# Mutating a minibinder against a Ktedonobacterales response regulator

The target was a response regulator from a Ktedonobacterales bacterium.

Target sequence: MSNTPTVPLPQSILIIDDDPDLIETLADSLELVGHFRVVRASDGRAGLEAAVAQRPDCVVVDVRMPHLNGMQFVRAMRGDAATAHIPIIMLSALIQDRDVQLGFLSGADAYLRKPVRIHELLAAIQSALRVTQEQRVQALVRLSERED

Starting binder: SLDFEKLYRIAVKIKKKLEKISSGSTKLLHKLIKVLEKKLGKNEILLFPVFNVFINESRNVAEEIEKESDGKYKEEIEEIKKLVDELQIELFGN

Predicted complex (target, then binder):
């Protein structure tokens, strides 16, 4: 197809939300300000297909979607070796302790509240793309120490 | 219903097999095993993200061995990959 590129390809972000106006607003901001390539999906099934086909560097997924919710999406991603490593940021209109615990149960990397501020989303994506395995392990060690 | 003691034993087996053939560090795997050991039977919600990071790190270590060993440990790596796949399917698969 194409020759080996001489310019680095931008990192790709998959955005999954059933609100088309929100998707376009976030995608435009991520492309313009964050310099990302954005892949869009309007529901959880399309999102899973896109994740396997496109292998994005990070996924941003709405917690509440019809048919396949964001929690089910995260577990499906973790259950497939091809996508199990991809960082996932969840968006929610409601943030409660149970939702945060369910995010940990399913293996999401971050949890943000709607309405989404672009700077918060950009920071979460950059953090997820740059965290080292040592940093992930240390965070888990620290979490394990808090409930003794 | 998940049997976390069984899953923990699989994780320990993976770590031991990787330690035998790795020329690099397996320190992160050891730290994750210690977290699993500490929380087994106590706070099982934390176990899922710990297992997820363990699975991904195990794959990273196995890939580094493949690159550095020029195929010397092919059979050992295939056995380890099967154990990692078993762990992933039990925890996150259907």
């Amino acid at each position: 197809m194409s020759n080996t590129p001489t310019v680095p390809l931008p990192q790709s972000i998959l955005i999954i939300d059933d609100d088309p106006d929100l998707i376009e607003t976030l995608a435009d901001s991520l492309e313009l300000v964050g310099h990302f390539r954005v892949v869009r999906a309007s529901d959880g099934r399309a999102g899973l297909e896109a994740a396997v086909a496109q292998r994005p560097d990070c996924v941003v997924v709405d917690v509440r979607m019809p048919h396949l919710n964001g929690m089910q999406f995260v577990r499906a991603m973790r259950g497939d070796a091809a996508t199990a490593h991809i960082p996932i940021i969840m968006l929610s209109a409601l943030i409660q302790d149970r939702d945060v615990q369910l995010g940990f149960l399913s293996g999401a990397d971050a949890y943000l509240r709607k309405p989404v501020r672009i700077h918060e989303l950009l920071a979460a994506i950059q953090s997820a793309l740059r965290v080292t395995q040592e940093q992930r392990v240390q965070a888990l060690v620290r979490l394990s120490e808090r409930e003794d | 219903s998940l049997d976390f003691e069984k899953l923990y034993r699989i994780a320990v087996k993976i770590k031991k097999k990787l330690e035998k053939i790795s020329s690099g560090s397996t320190k992160l795997l050891h730290k994750l095993i210690k977290v699993l050991e500490k929380k087994l039977g106590k706070n099982e919600i934390l176990l899922f993200p710990v297992f997820n990071v363990f699975i991904n790190e195990s794959r990273n270590v196995a890939e580094e061995i493949e690159k550095e060993s020029d195929g010397k440990y092919k059979e050992e790596i295939e056995e380890i990959k099967k154990l990692v796949d078993e762990l992933q399917i039990e925890l996150f698969g259907n």

Every structure and effect on binding described here came from computation, not experiment.

## V35P and N43R

The binder's Val35, in helix 2, lay against target Val141 and Ser144, while its loop residue Asn43 hydrogen-bonded to target Glu147. This variant was expected to bind more weakly than the starting design. Pro35 kept only Val141, Arg43 hardly reached Glu147, and binder Leu46 lost its packing. Proline may have distorted the helix.

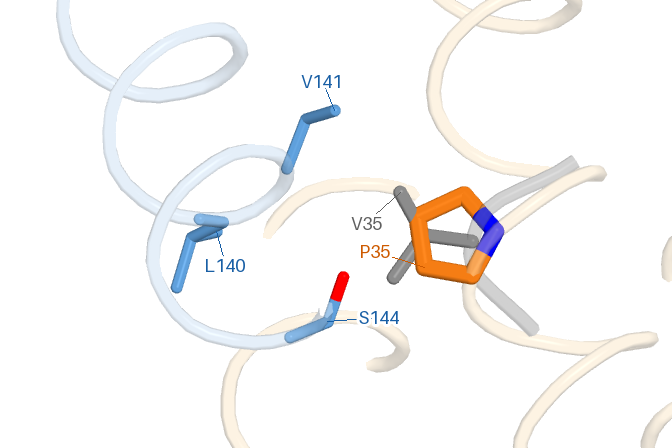
V35P near target Leu140, Val141 and Ser144, with the old side chain gray, the new one orange and target residues blue. In every panel, a dashed line is a polar contact in that particular model; only those that persist from model to model count as bonds in the text.

## N52E and N56Y

In binder helix 3, Asn52 rested on target Arg78 and Asn56 on target His85. The mutated complex was predicted to be far looser than the original. No reliable pose emerged, so contacts could not explain why.

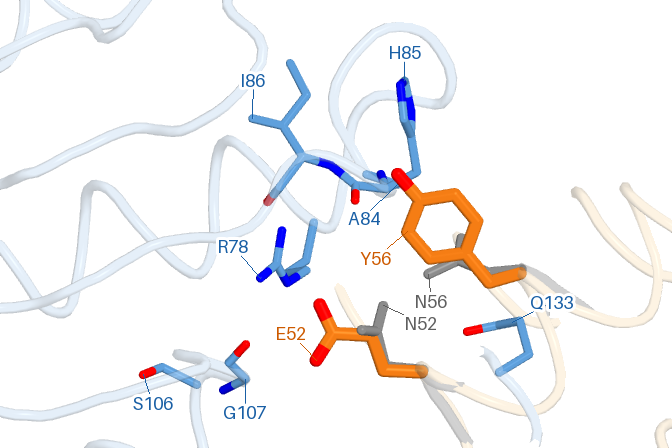
N52E and N56Y laid onto the earlier design's pose, near target Arg78, Ala84 and His85.

## L2Y and K31Q

The binder's Leu2, in the N-terminal loop, had no lasting target contact, and Lys31 in helix 2 leaned on target Val137. With both mutations installed, the model predicted a superior binder, and this became the best design so far. Tyr2 hydrogen-bonded to target Arg75, while Gln31 kept Val137 and added a hydrogen bond to target Gln138. Either new bond could have helped.

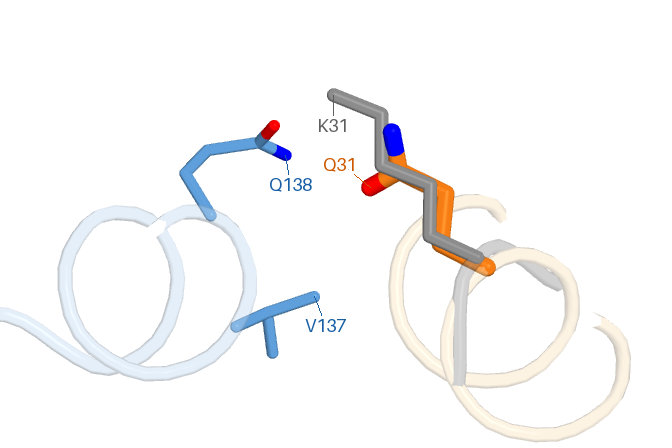
K31Q beside target Val137 and Gln138.

## K39N, I45V, F48W and V53I

Binder Lys39 bonded to the backbone of target Ser144 and formed a salt bridge with target Asp148. In helix 3, Ile45 and Phe48 grazed target Leu105, and Val53 touched target Leu140. The binder ended up with worse predicted binding than the best design so far.

Val45 settled on Leu105, Trp48 met target Arg75, and Ile53 extended to target Gln133 and Arg136. Asn39 still bonded to Ser144 but had no charge to offer Asp148, a loss that may have outweighed the added packing.

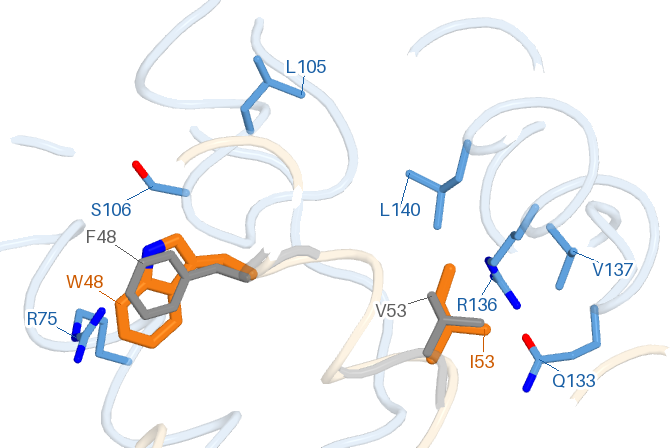
V53I and F48W among target Arg75, Leu105, Gln133, Arg136 and Leu140.

## K27R and R59Y

The binder's Lys27, in helix 2, had no steady partner, and Arg59 in helix 3 lay on target Ala81. Expected binding was far weaker than for the best design so far. Arg27 gained a salt bridge with target Glu134 and Tyr59 stayed on Ala81, while binder Leu91 lost its backbone bond to target Arg75. These modest shifts did not explain so large a drop.

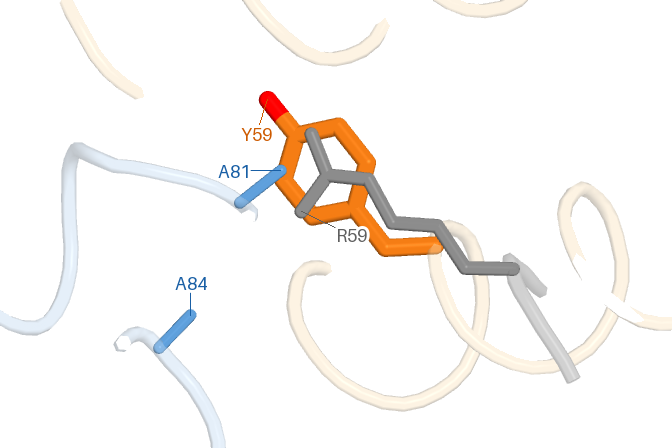
R59Y beside target Ala81 and Ala84.

## Y2F, N43D, N56D and S58A

Binder Tyr2 and Asn43 hydrogen-bonded to target Arg75 and Glu147, respectively. Asn56 touched target His85 and bonded to the target's Ala84 backbone, while Ser58 made no steady contact. The resulting complex was likely looser than that of the best design so far.

Phe2, lacking the hydroxyl, lost Arg75. Asp56 switched to target Gln133, and Ala58 stayed uninvolved. Asp43 put a negative charge near target Asp148, whose salt bridge with binder Lys39 disappeared, so repulsion plausibly contributed.

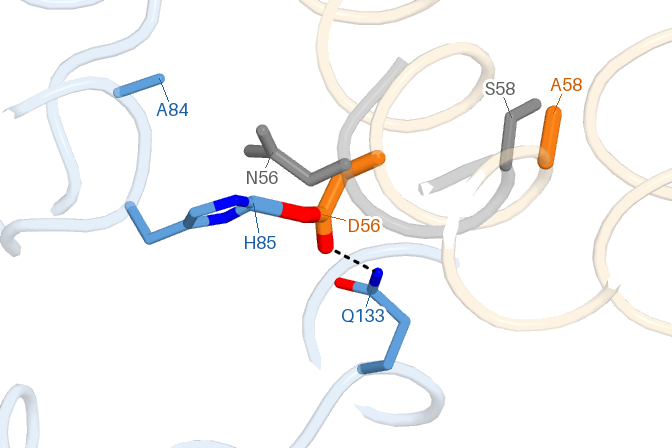
N56D and S58A, with target Ala84, His85 and Gln133.

## N52V and N56M

Binder Asn52 sat on target Arg78, and Asn56 on target Ala84 and His85. With these mutations, the binder was predicted to be about equivalent to the best design so far, which stayed in place. Val52 kept Arg78, and Met56 stretched across target Arg78, His85, Gln133 and Arg136. The wider packing may have been offset by lost hydrogen bonds, including the one to Ala84.

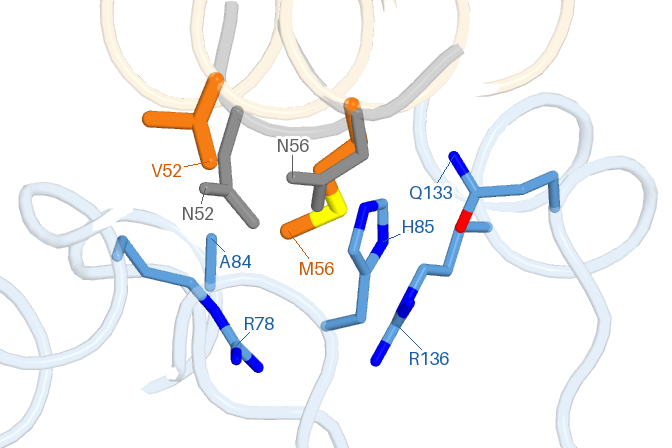
N56M and N52V among target Arg78, Ala84, His85, Gln133 and Arg136.

## L7M and K15I

Leu7 and Lys15, both in binder helix 1, had no regular contact with the target. Modelled binding came out worse than for the best design so far. Neither new residue engaged the target, but contacts shifted elsewhere, with binder Asn56 losing target His85 and its bond to target Ala84. Any effect was probably indirect.

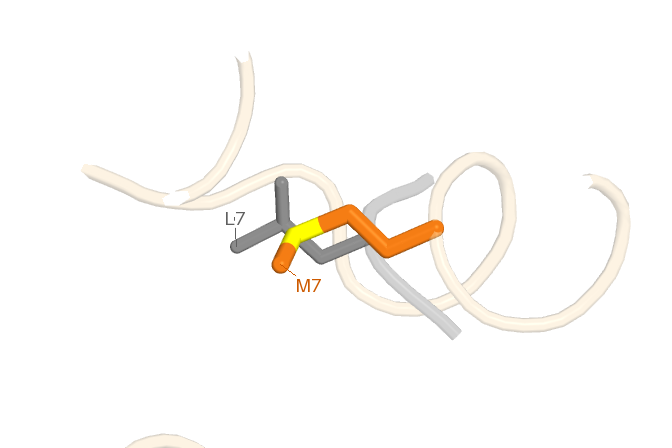
L7M, with no target residue close enough to draw.

## Q31K and N52H

The first mutation restored the original lysine in place of binder Gln31, which touched target Val137 and bonded to target Gln138. The second replaced Asn52, against target Arg78. This variant was expected to bind more weakly than the best design so far. His52 gained hydrogen bonds to Arg78 and the target's Ala84 backbone, but Lys31 lost Gln138, which suggested that the glutamine mattered.

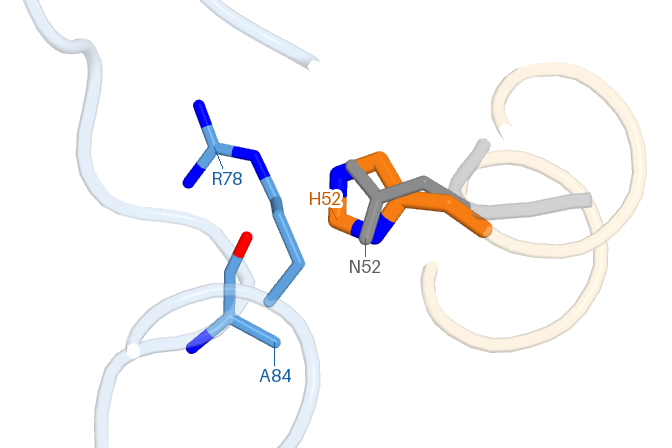
N52H beside target Arg78 and Ala84.

## K27R, F48V, P49K and V50A

Binder Lys27 lacked a steady partner, Phe48 skimmed target Leu105, and Pro49 and Val50 rested on target Leu140. The complex was predicted to be tighter, and this became the best design so far.

Arg27 paired with target Glu134, Val48 packed against Leu105, and Lys49 reached target Phe104, while Ala50 largely let go of Leu140. Binder Tyr2 also gained a bond to the Leu105 backbone. Helix 3 may have fitted this hydrophobic patch better, though no single mutation could be credited. Arg27's salt bridge had already appeared in a design that fared badly.

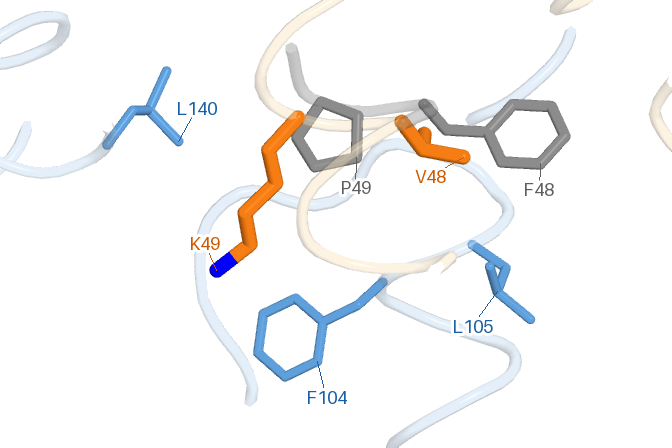
P49K and F48V near target Phe104, Leu105 and Leu140.

## Y2M and L91D

Binder Tyr2 now bonded to both target Arg75 and the target's Leu105 backbone, and Leu91 in helix 4 brushed Arg75. With these mutations installed, the model predicted a far inferior binder to the best design so far. Neither new residue held the target, and binder Val48 and Lys49 lost their packing on target Leu105 and Phe104. As with Phe2, removing the tyrosine's hydroxyl may have released an anchor.

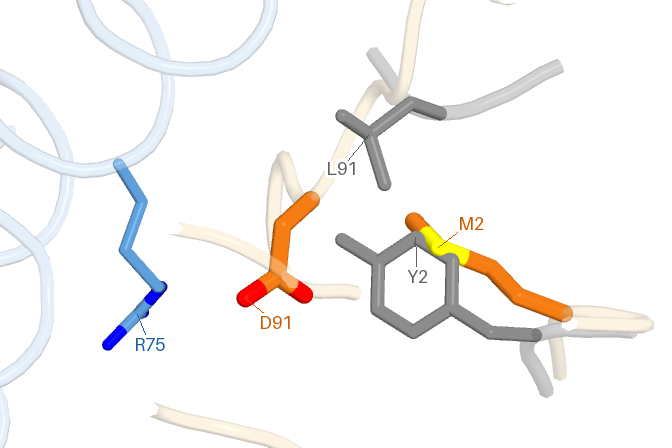
Y2M and L91D near target Arg75, with the old binder laid onto the new pose.

## E44Y and N60Q

In binder helix 3, Glu44 only grazed target Leu105, and Asn60 target Gln133. Predicted binding ended up worse than for the best design so far. Both larger replacements remained marginal, and binder Glu57 lost its hydrogen bond to Gln133. Gln60 may have disturbed that nearby pairing.

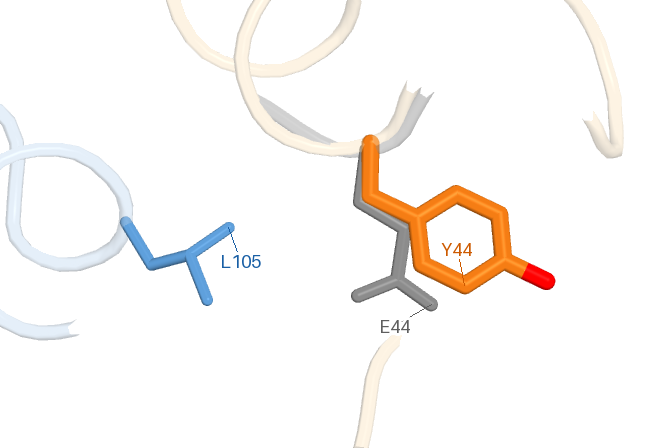
E44Y beside target Leu105.

## E44D and F92I

Binder Glu44 skimmed target Leu105, while Phe92 in helix 4 lay across target Arg78, Ser106 and Gly107. Binding was expected to be far weaker than for the best design so far. Asp44 remained peripheral, but Ile92 left the ring's site and only brushed target Arg75, and binder Tyr2 lost its hydrogen bonds. A flat ring probably suited that stretch of arginine and backbone better than a branched side chain.

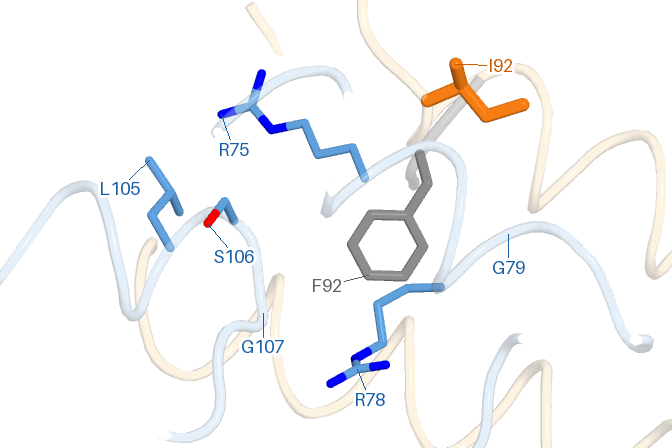
F92I near target Arg75, Arg78, Ser106 and Gly107.

## V35T and L46F

Binder Val35 touched target Val141 and Ser144, and Leu46 in helix 3 touched target Leu143 and Ser144. The complex was likely about as tight as that of the best design so far, which was retained. Thr35, similar in shape to valine, kept the same partners. Phe46 added target Leu140, perhaps balancing losses elsewhere, such as binder Lys39's bond to the Ser144 backbone.

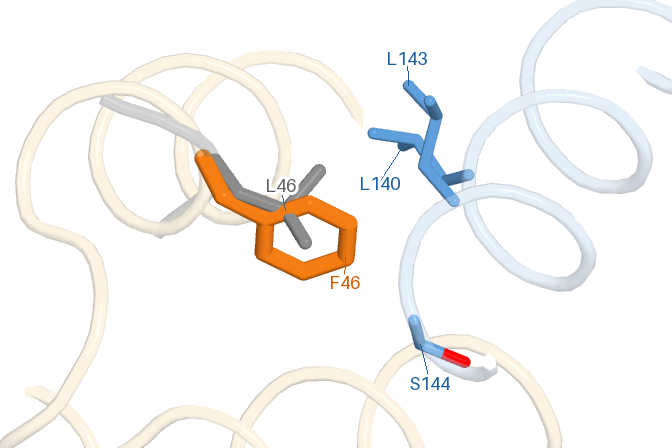
L46F against target Leu140, Leu143 and Ser144.

## L28V and N52Y

Leu28 in binder helix 2 nestled among target Gln133, Glu134 and Val137, while Asn52 now only grazed target Arg78 and Ala84. The model predicted a far poorer binder than the best design so far. The shorter Val28 reached only Val137. Tyr52 packed on Arg78 and bonded to target Asp109, but binder Gln31, Arg59 and Gln88 all lost packing. Too little bulk at 28, too much at 52, or both could have been responsible.

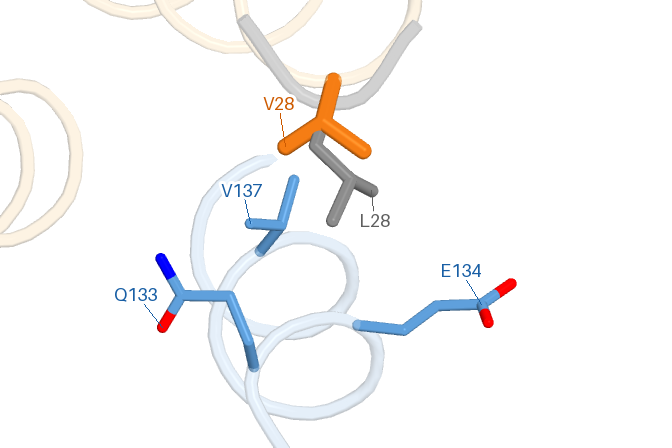
L28V near target Gln133, Glu134 and Val137.

## N52H and N56I

Binder Asn52 lightly touched target Arg78 and Ala84, and Asn56 lay on target His85. The binder ended up with better predicted binding and became the best design so far. His52 packed on Arg78 and bonded to the Ala84 backbone, while Ile56 covered Ala84 and His85, seemingly pairing a polar anchor with nonpolar packing. Histidine's earlier setback might therefore have come from the accompanying Q31K, although the surrounding sequence also differed.

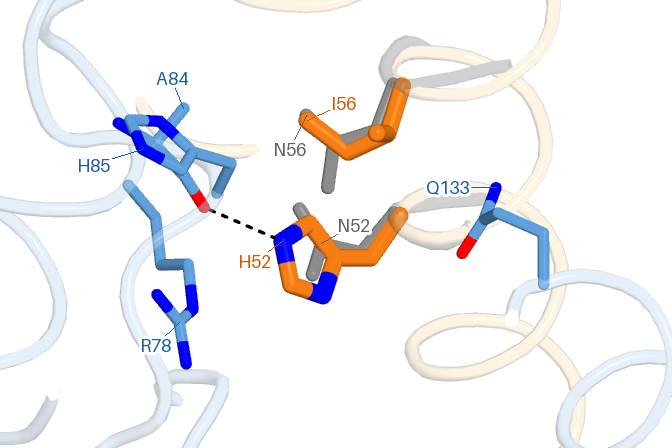
N56I and N52H among target Arg78, Ala84, His85 and Gln133.

## V48A and L91M

Binder Val48 packed against target Leu105, and Leu91 brushed target Arg75. This variant was expected to bind more weakly than the best design so far. Both replacements kept those partners, so the contacts offered no clear cause. Alanine may simply have covered less of Leu105.

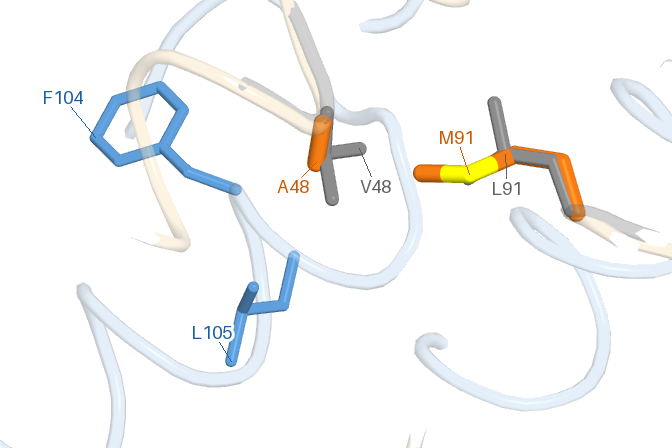
V48A and L91M, with target Phe104 and Leu105.

## K49M and N60F

Binder Lys49 by now lightly touched target Phe104, Ala108, Asp109 and Leu140, and Asn60 grazed target Gln133. The complex was likely looser than that of the best design so far. Met49 packed on Leu140, Phe60 found no steady partner, and binder Ile45 and His52 lost their holds on target Phe104 and the Ala84 backbone, respectively. Losing a positive charge near Asp109 may also have hurt.

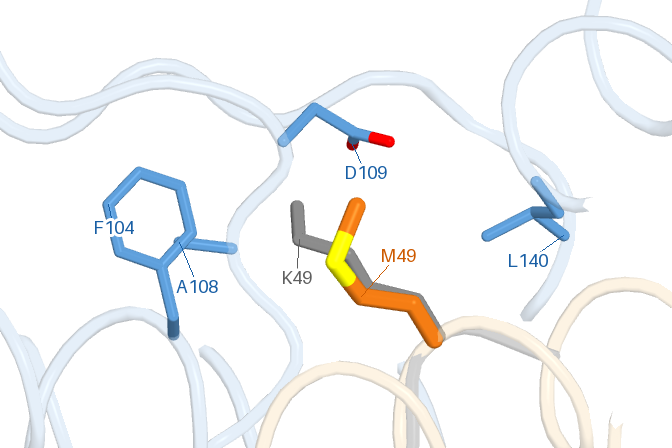
K49M among target Phe104, Ala108, Asp109 and Leu140.

## The final design

The best design overall carried L2Y, K27R, K31Q, F48V, P49K, V50A, N52H and N56I. It was predicted to bind far better than the starting design, with a confidently modelled interface.

Final binder: SYDFEKLYRIAVKIKKKLEKISSGSTRLLHQLIKVLEKKLGKNEILLVKAFHVFIIESRNVAEEIEKESDGKYKEEIEEIKKLVDELQIELFGN

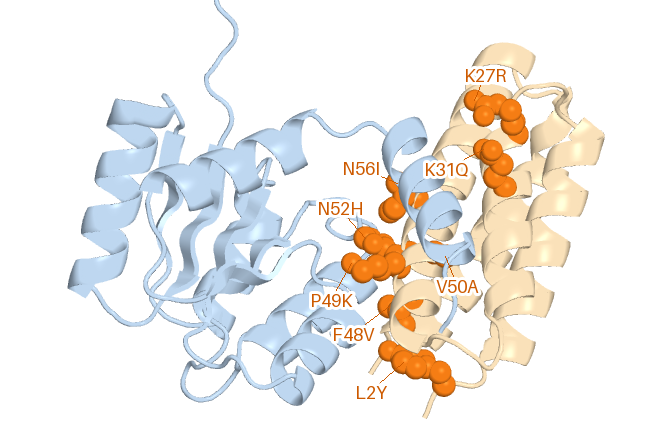
The final complex, with the target pale blue, the binder pale orange and mutated side chains as orange spheres.

## What this target wants

Because mutations always came in groups, these preferences are inferences. Along the target's C-terminal helix, the predictions favored nonpolar binder residues: Leu28 and Leu32 on Val137, Val35 on Val141, Leu46 on Leu143 and Val53 on Leu140. Thr35 and Phe46 were tolerated together. Polar binder residues bordered this strip, with Arg27 meeting Glu134, Gln31 meeting Gln138 and Lys39 meeting Asp148.

Around target Phe104 and Leu105, they favored binder Ile45, Val48 and Lys49, plus a tyrosine at 2 to bridge target Arg75 and the Leu105 backbone. Around target Arg78, Ala84 and His85, they favored an aromatic ring at binder position 92, histidine at 52 and isoleucine at 56.

The predictions argued against proline at binder position 35, a negative charge at 43, shrinking Leu28 or Val48, and giving up Tyr2, Gln31, Lys39 or Phe92. Designs with tyrosine at 52, 56 or 59 were also predicted to bind far worse.